An aspartate stands out from a β-strand of the ciliary neurotrophic factor receptor subunit alpha-like protein of ray-finned fish (Actinopteri), its negative charge close to leucine, valine and methionine side chains. This mixed surface is the target for an antibody Fv with a heavy chain (HC) and a light chain (LC). All structures and outcomes here are computed, and none has been tested by experiment.

Target sequence: MLCARVQYERMGSDVTMQCGALEADASVTWKVNGTDVRAQRVEKGPLLTLMEVDLSSNGLYSCFQNPNGERRDQINLRVGSE

Starting design: VH: QVQLQESGPGLVAPSQSLSITCTVSGFSLTSYRVNWVRQPPGKGLEWLGMIYPDGRTAYNSALKSRLSISKDNSKSQVFLKMNSLHTDDTARYYCARDEITTMDYWGQGTTVTVSS VL: DIVLTQSPASLSASVGETVTITCRASGNINGYLAWYQQKQGKSPQLLVYYASYRADGVPSRFSGSGSGTQYSLKINSLQPDDFGSYYCQHYSVPRTFGGGTKLEIK

Predicted structure:
């Protein structure tokens, strides 16, 4: 069983996740819990930013290098309720 | 094309209130946050606060009791109000669009002098 | 609230030199740091976001680095147009700017 690295963030914050281990200038596709990332996301290169996260933002985020679809990183996002 | 322009009173007396209008074009206030930043003469930048697409606000903790940010989406205008002015509030005031939590487009700023 | 301490407050350098400006945070800011350039009499312009990513149109001689509480902006091969003030900013809420670094021609 593989464990993703965990990223802790505060509820209501803007959260940036960085896809690691990419080839130079590669584009990525991000998926949450095995599906595409939901609305209110912004992607720039290897970065995924979620605006104003809440508890529904919790999940397992994976990035896949285009065009071959190889998974390069995986992050378990944990948003605190404060 | 994205533009922001500040309009303010220029000169204001101490203890009075400051009102500045930021007029935007090239983007919708329902899609982007807008920040307010000031810069006293010869000094650094100070973040004042921001307004979200849905109208919520966040403020600099030290100034929160004196600040109010509001907007009119239909007029493409953001408003900054600051009460109980001091001479230390003399500065150039900027509004800036928020892209991905950073400020990518800035107005040219408007100078406000607080003097008797 | 996070306090950002920039060093140095001012710096003199010649065209062609390489300079480094530092920004230290009072607590871990997890890479949520931007750098802005402000030329005399102009509005600030974004150079770097998320510690190390250049904004569109920014020359590759500008590079940001750092993590945790320690961050830096490096400018290789200074050009005449690079003189001005530089500010770091963390962009959590509430947001704050560093005190600035004035880069002057020697």
């Amino acid at each position: 069983m593989l464990c993703a690295r965990v990223q802790y963030e505060r509820m209501g914050s803007d959260v940036t996740m960085q896809c690691g281990a990419l080839e130079a200038d590669a584009s990525v596709t991000w998926k949450v819990n095995g599906t595409d990332v939901r609305a209110q996301r912004v992607e720039k290169g290897p970065l995924l930013t979620l605006m104003e996260v809440d508890l529904s933002s919790n999940g397992l985020y994976s990035c896949f290098q285009n065009p071959n679809g190889e998974r390069r990183d995986q992050i378990n996002l944990r948003v605190g309720s404060e | 094309q994205v533009q922001l322009q500040e309009s303010g009173p220029g000169l204001v007396a101490p203890s009075q209130s400051l009102s500045i209008t930021c007029t935007v074009s090239g983007f919708s206030l329902t899609s982007y946050r807008v920040n307010w930043v000031r810069q006293p003469p010869g000094k650094g930048l100070e973040w004042l606060g921001m307004i979200y697409p849905d109208g919520r606000t966040a403020y600099n903790s030290a100034l929160k009791s004196r600040l109010s940010i509001s907007k009119d989406n239909s007029k493409s205008q953001v408003f900054l109000k600051m009460n109980s002015l001091h001479t230390d509030d003399t500065a150039r005031y900027y509004c800036a669009r928020d892209e991905i939590t950073t400020m990518d487009y800035w107005g040219q700023g408007t100078t406000v002098t607080v003097s008797s | 609230d996070i306090v950002l301490t920039q060093s140095p407050a001012s710096l003199s350098a010649s065209v062609g030199e390489t300079v480094t400006i530092t920004c230290r945070a009072s607590g871990n800011i997890n890479g949520y740091l931007a750098w802005y350039q402000q030329k005399q009499g102009k509005s600030p312009q974004l150079l770097v976001y998320y510690a190390s990513y250049r904004a569109d149109g920014v020359p590759s001689r500008f590079s940001g680095s750092g993590s945790g509480t320690q961050y830096s902006l490096k400018i290789n091969s200074l050009q005449p147009d690079d003189f001005g003030s530089y500010y770091c900013q963390h962009y959590s809420v509430p947001r704050t700017f560093g005190g600035g670094t004035k880069l002057e021609i020697k």

Numbering runs sequentially along each chain, and residues without an HC or LC label belong to the target. At the start, HC R33 forms a salt bridge with that aspartate, D14. HC R56 pairs with E52, which also touches HC Y52, while HC I100 rests against V42 and K44 and HC T101 against D14. LC Y32 hydrogen-bonds to E9 and the T16 backbone, and LC Y49, Y50 and Y53 gather around L47.

## Round 1: LC Y53F

The swap LC Y53F ranks higher than the starting design. In CDR-L2, the tyrosine hydrogen-bonds to Q18 and lies against Q18, P46 and L47. Phenylalanine gives up the hydrogen bond, keeps the other contacts and adds A24. This largely nonpolar patch seems to value the ring more than its hydroxyl. The swap is carried forward.

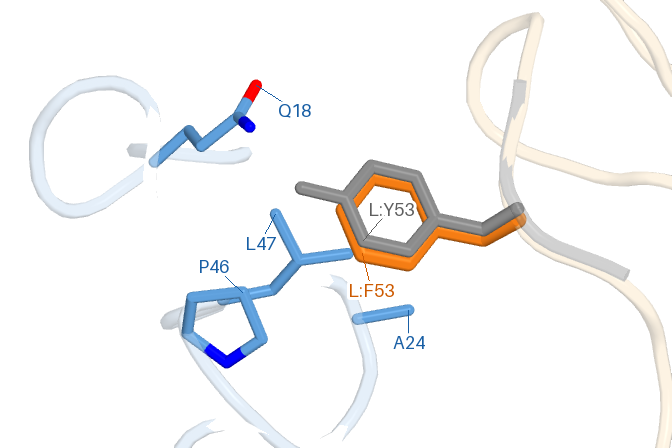
LC Y53F beside Q18, A24, P46 and L47, with the old side chain gray, the new one orange and target residues blue. Here and below, any dashes link polar atoms that lie close in one sampled model; the text follows the consensus of the predictions, so the two can differ.

## Round 2: HC E99D

HC E99D scores below the best design so far. The CDR-H3 glutamate has no lasting target contact, whereas the shorter aspartate forms a salt bridge with K44. Nearby, HC I100 gains contact with D14 and M51, and HC T101 loses D14. That rearrangement may cost more than the new ion pair returns, so glutamate stays.

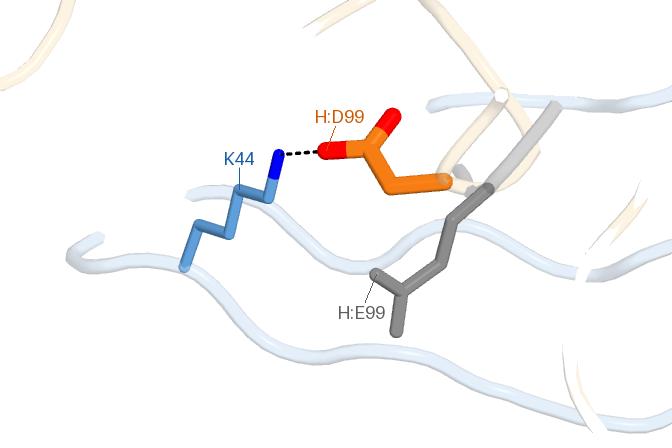
HC E99D shown with K44.

## Round 3: LC Y50F

With LC Y50F, the ranking is essentially unchanged. Both rings sit against T16 and L47 from CDR-L2, which suggests that the hydroxyl contributes little at this stage. The tyrosine is retained.

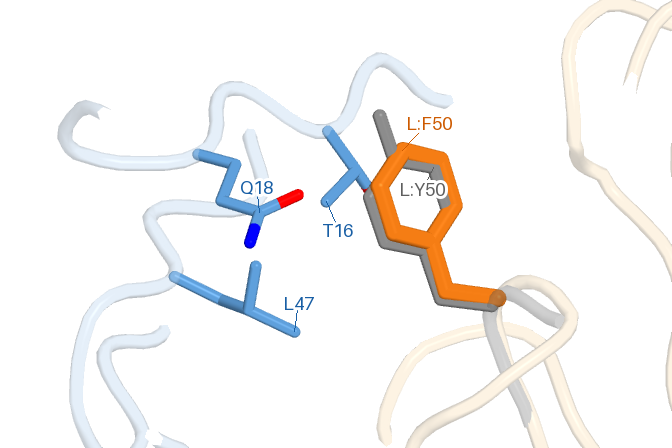
LC Y50F with T16, Q18 and L47.

## Round 4: HC T101K

HC T101K is predicted to impair binding. In the best design so far, this CDR-H3 threonine nestles against D14 and M51. Lysine loses both and only grazes E43, and LC Y49 loses its contact with K44. A positive charge near D14 might look attractive, but the long side chain probably cannot fit where threonine does. The swap is dropped.

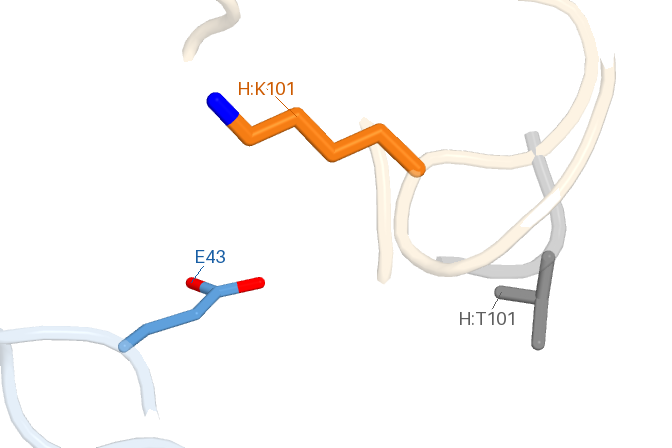
HC T101K near E43, with the old binder laid onto the new pose.

## Round 5: HC R33Y

The design carrying HC R33Y ranks far lower and is set aside. Arginine in CDR-H1 forms the salt bridge to D14; with tyrosine, the complex cannot be modelled reliably. A neutral ring offers the carboxylate no countercharge, a likely part of the loss.

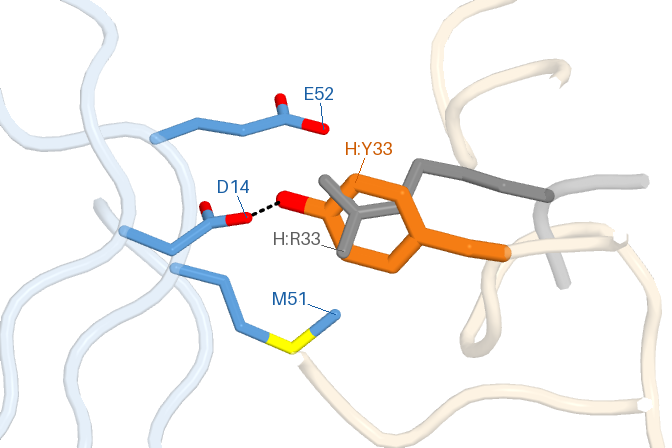
HC R33Y with D14, M51 and E52.

## Round 6: HC R56P

HC R56P is expected to hurt binding. Proline in CDR-H2 gives up the salt bridge to E52 and makes no steady contact of its own. HC D54 now lies close to E52, so an attraction appears to be traded for repulsion between two acids. Arginine remains.

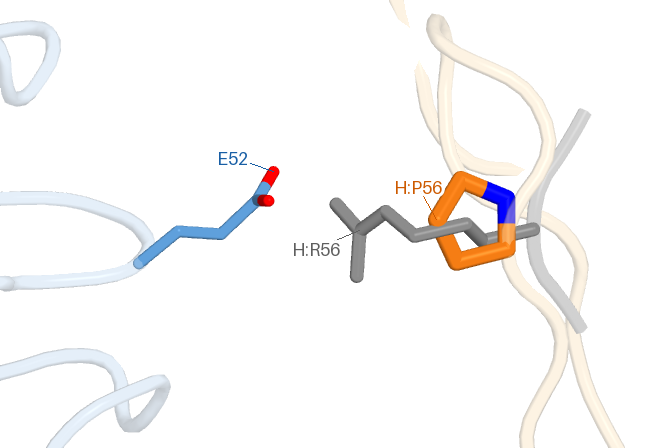
HC R56P shown with E52.

## Round 7: LC Y50R

LC Y50R scores far below the best design so far and is discarded. The tyrosine covers T16 and L47, while the arginine variant has no dependable placement on the target. Since phenylalanine is tolerated, this spot seems to need an uncharged ring, which a flexible, charged side chain imitates poorly.

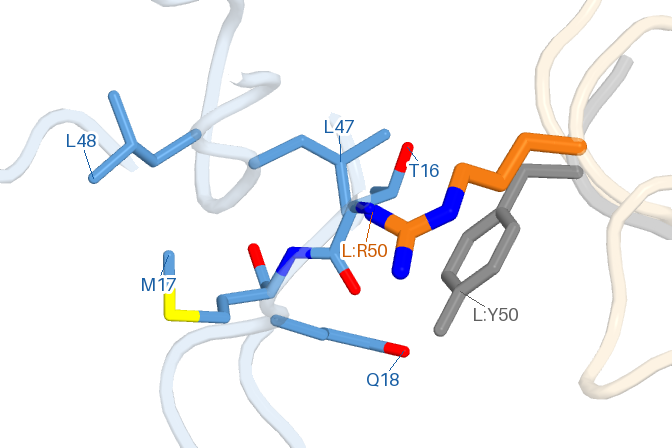
LC Y50R, laid onto the earlier design's pose, with T16, M17, Q18, L47 and L48.

## Round 8: LC F53S

LC F53S is predicted to impair binding severely. Phenylalanine spans Q18, A24, P46 and L47, and with serine the binding arrangement becomes uncertain. A small polar side chain presumably leaves most of that patch uncovered. Phenylalanine stays.

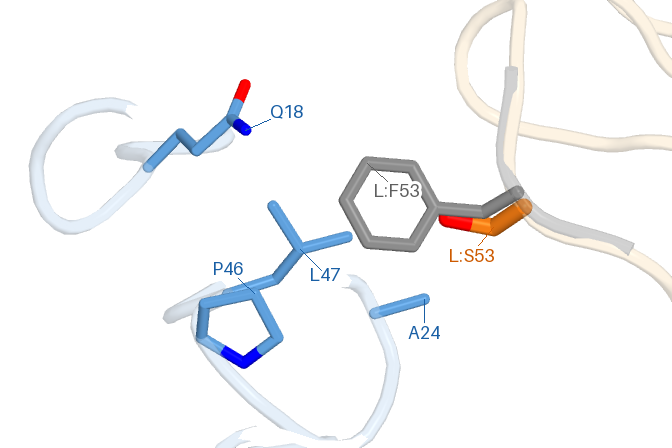
LC F53S, laid onto the earlier design's pose, with Q18, A24, P46 and L47.

## Round 9: LC R95K

LC R95K scores above the best design so far and is carried forward. The CDR-L3 arginine only brushes D14, and lysine keeps the positive charge without any consistent target contact. The contacts do not explain the gain.

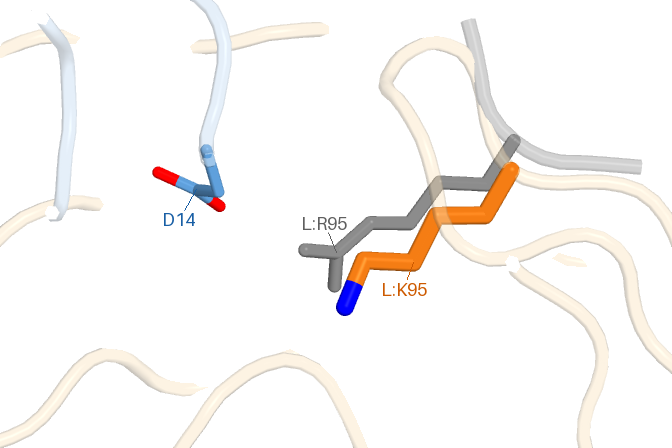
LC R95K shown with D14.

## Round 10: HC R33H

HC R33H ranks much lower. In the best design so far, the arginine now bridges to both D14 and E52; the histidine variant yields no trustworthy complex. Histidine is shorter and mostly uncharged at neutral pH, so it is unlikely to satisfy two carboxylates. The swap is not kept.

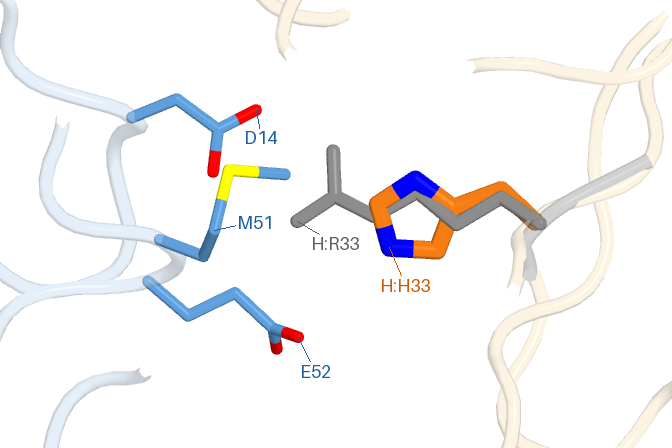
HC R33H, laid onto the earlier design's pose, with D14, M51 and E52.

## Round 11: HC R33K

HC R33K is expected to hurt binding badly, and it too is dropped. Lysine preserves the charge that pairs with D14 and E52, yet the Fv is no longer placed with confidence. Taken with tyrosine and histidine, this points to a need for arginine's guanidinium group, whose broad, flat shape can donate hydrogen bonds to two acids at once.

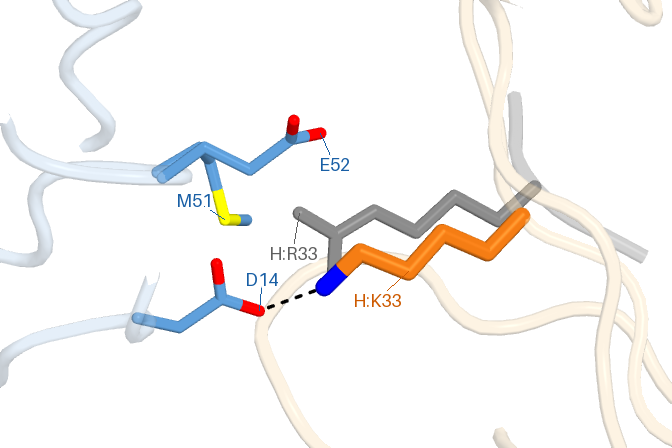
HC R33K with D14, M51 and E52.

## Round 12: HC R56F

With HC R56F, the design ranks far lower, so arginine stays. Phenylalanine cannot replace the salt bridge to E52, and no reliable binding geometry emerges. Both replacements here remove the positive charge, which plausibly accounts for both losses, though the contacts do not show why the ring fares worse than proline.

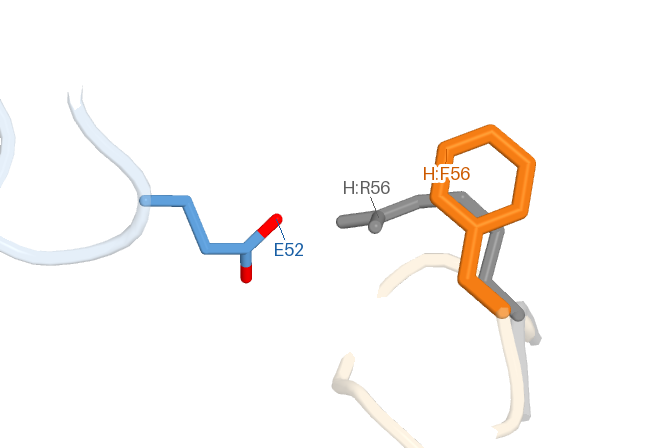
HC R56F shown with E52.

## Round 13: LC F53M

LC F53M scores well below the best design so far and is rejected. The ring's contacts with Q18, A24, P46 and L47 give way to an unresolved binding mode. Methionine is nonpolar and fairly large, so hydrophobicity alone seems insufficient. All four residues tried here fit a preference for a flat, rigid aromatic surface.

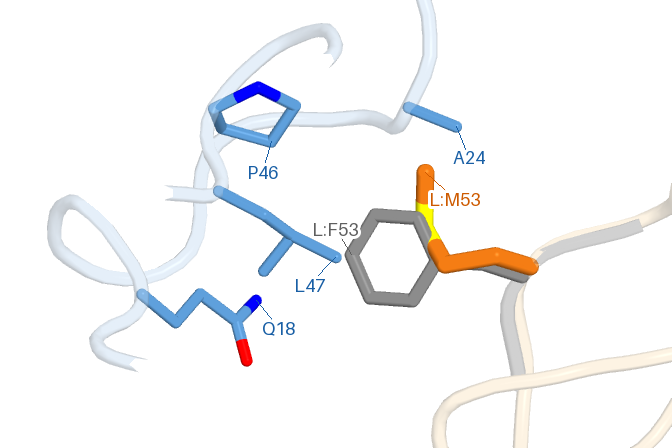
LC F53M, laid onto the earlier design's pose, with Q18, A24, P46 and L47.

## Round 14: LC V93E

LC V93E leaves the ranking about where it is. The CDR-L3 valine makes only glancing contact with R10. Glutamate could in principle pair with that arginine, but it forms no persistent contact, and valine is kept.

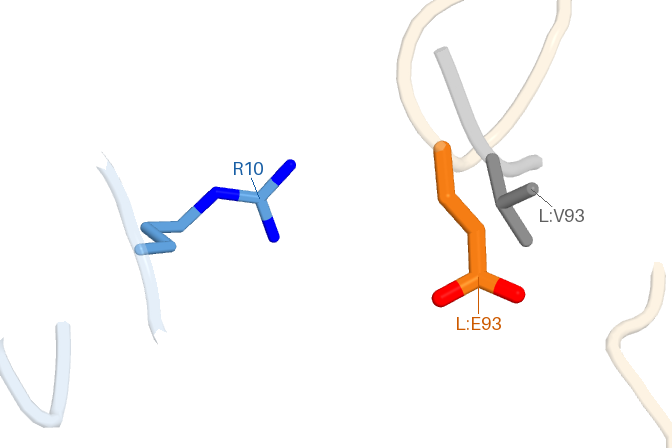
LC V93E shown with R10.

## Round 15: LC Y49D

LC Y49D is predicted to impair binding sharply. This framework tyrosine lies against K44, and the aspartate variant cannot be positioned convincingly. Although its charge complements lysine, aspartate lacks the broad face that can shelter the hydrocarbon part of that side chain or support neighbouring loops. Either loss could matter, and tyrosine remains.

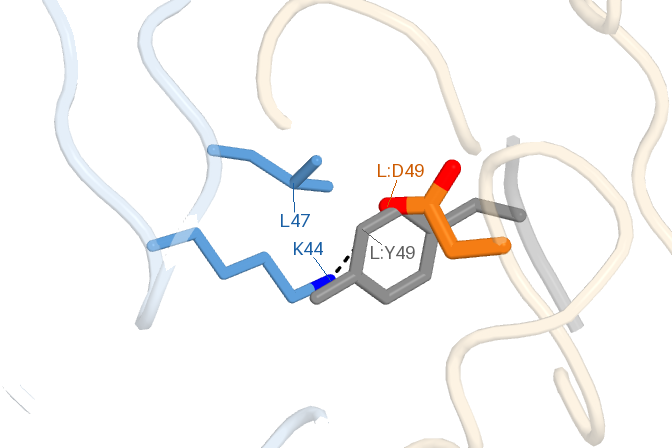
LC Y49D with K44 and L47.

## Round 16: LC V93L

LC V93L scores about level with the best design so far. Leucine loses valine's faint touch on R10 and finds no regular partner. With both an acid and a larger nonpolar residue tolerated, the position appears peripheral. Valine stays.

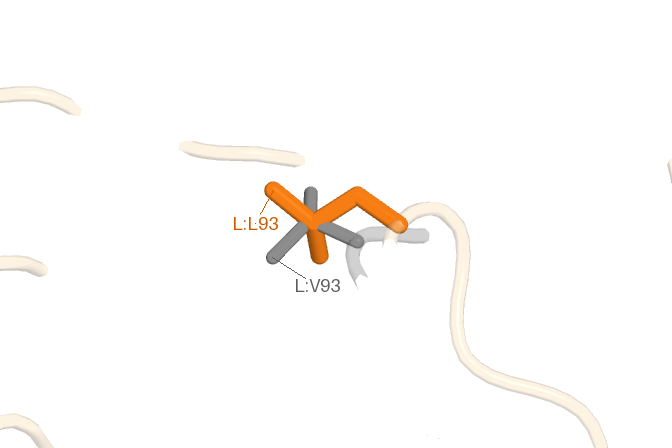
Close-up of LC V93L, with no target residue near enough to be drawn.

## Round 17: HC I100T and HC D104L

Together, HC I100T and HC D104L rank higher, and both CDR-H3 swaps are kept. By now the isoleucine contacts V42 and T49; threonine holds both and adds M51, so a smaller branched side chain may settle more closely against the strands. Neither aspartate nor leucine at HC 104 engages the target steadily, although the lost charge could affect the loop. Because the swaps come together, neither can be given the credit.

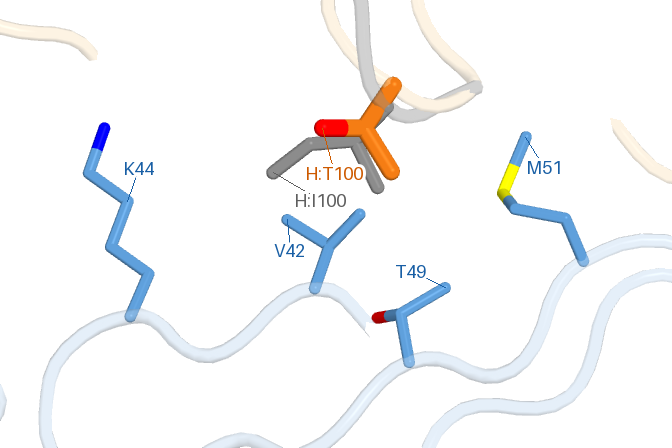
HC I100T with V42, K44, T49 and M51.

## What the target wants

The best design overall is the one from round 17, carrying LC Y53F, LC R95K, HC I100T and HC D104L. It ranks far higher than the start, and its interface is predicted with confidence.

Final design: VH: QVQLQESGPGLVAPSQSLSITCTVSGFSLTSYRVNWVRQPPGKGLEWLGMIYPDGRTAYNSALKSRLSISKDNSKSQVFLKMNSLHTDDTARYYCARDETTTMLYWGQGTTVTVSS VL: DIVLTQSPASLSASVGETVTITCRASGNINGYLAWYQQKQGKSPQLLVYYASFRADGVPSRFSGSGSGTQYSLKINSLQPDDFGSYYCQHYSVPKTFGGGTKLEIK

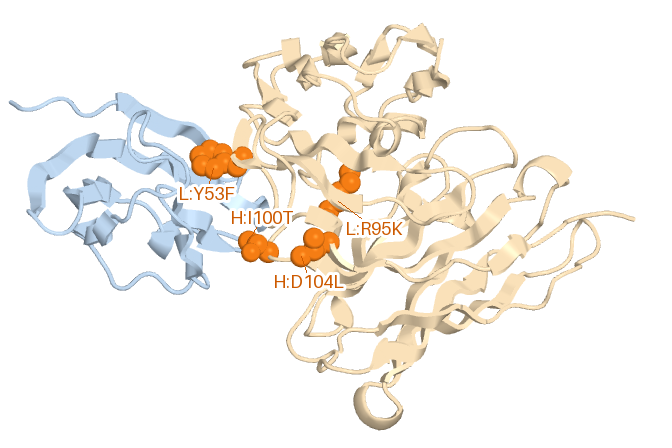
The whole final complex, with the target pale blue, the binder pale orange and side chains that differ from the start as orange spheres.

At the acidic pair, the predictions favor two arginines: HC R33 bridging D14 and E52, and HC R56 on E52, with HC Y52 alongside. Over V42, T49, M51 and D14 they favor compact side chains, here HC T100 and T101.

Around L47 they favor aromatic rings. LC 53 does best as phenylalanine. LC 50 accepts tyrosine or phenylalanine, although the tyrosine hydrogen-bonds to the T16 backbone in the final model. LC Y49 is worth keeping, even though that model shows no steady target contact for it. Two further positions contribute but are never varied: LC Y32, which hydrogen-bonds to E9 and the T16 backbone and touches V15, and LC D56, which ends up paired with K44. LC 93 appears tolerant.

The predictions argue against replacing either arginine, even with lysine at HC 33, and against trading the light-chain rings for small, flexible or charged side chains. They also discourage adding or moving a charge merely because an opposite one is near, as lysine at HC 101 and aspartate at HC 99 or LC 49 all rank lower.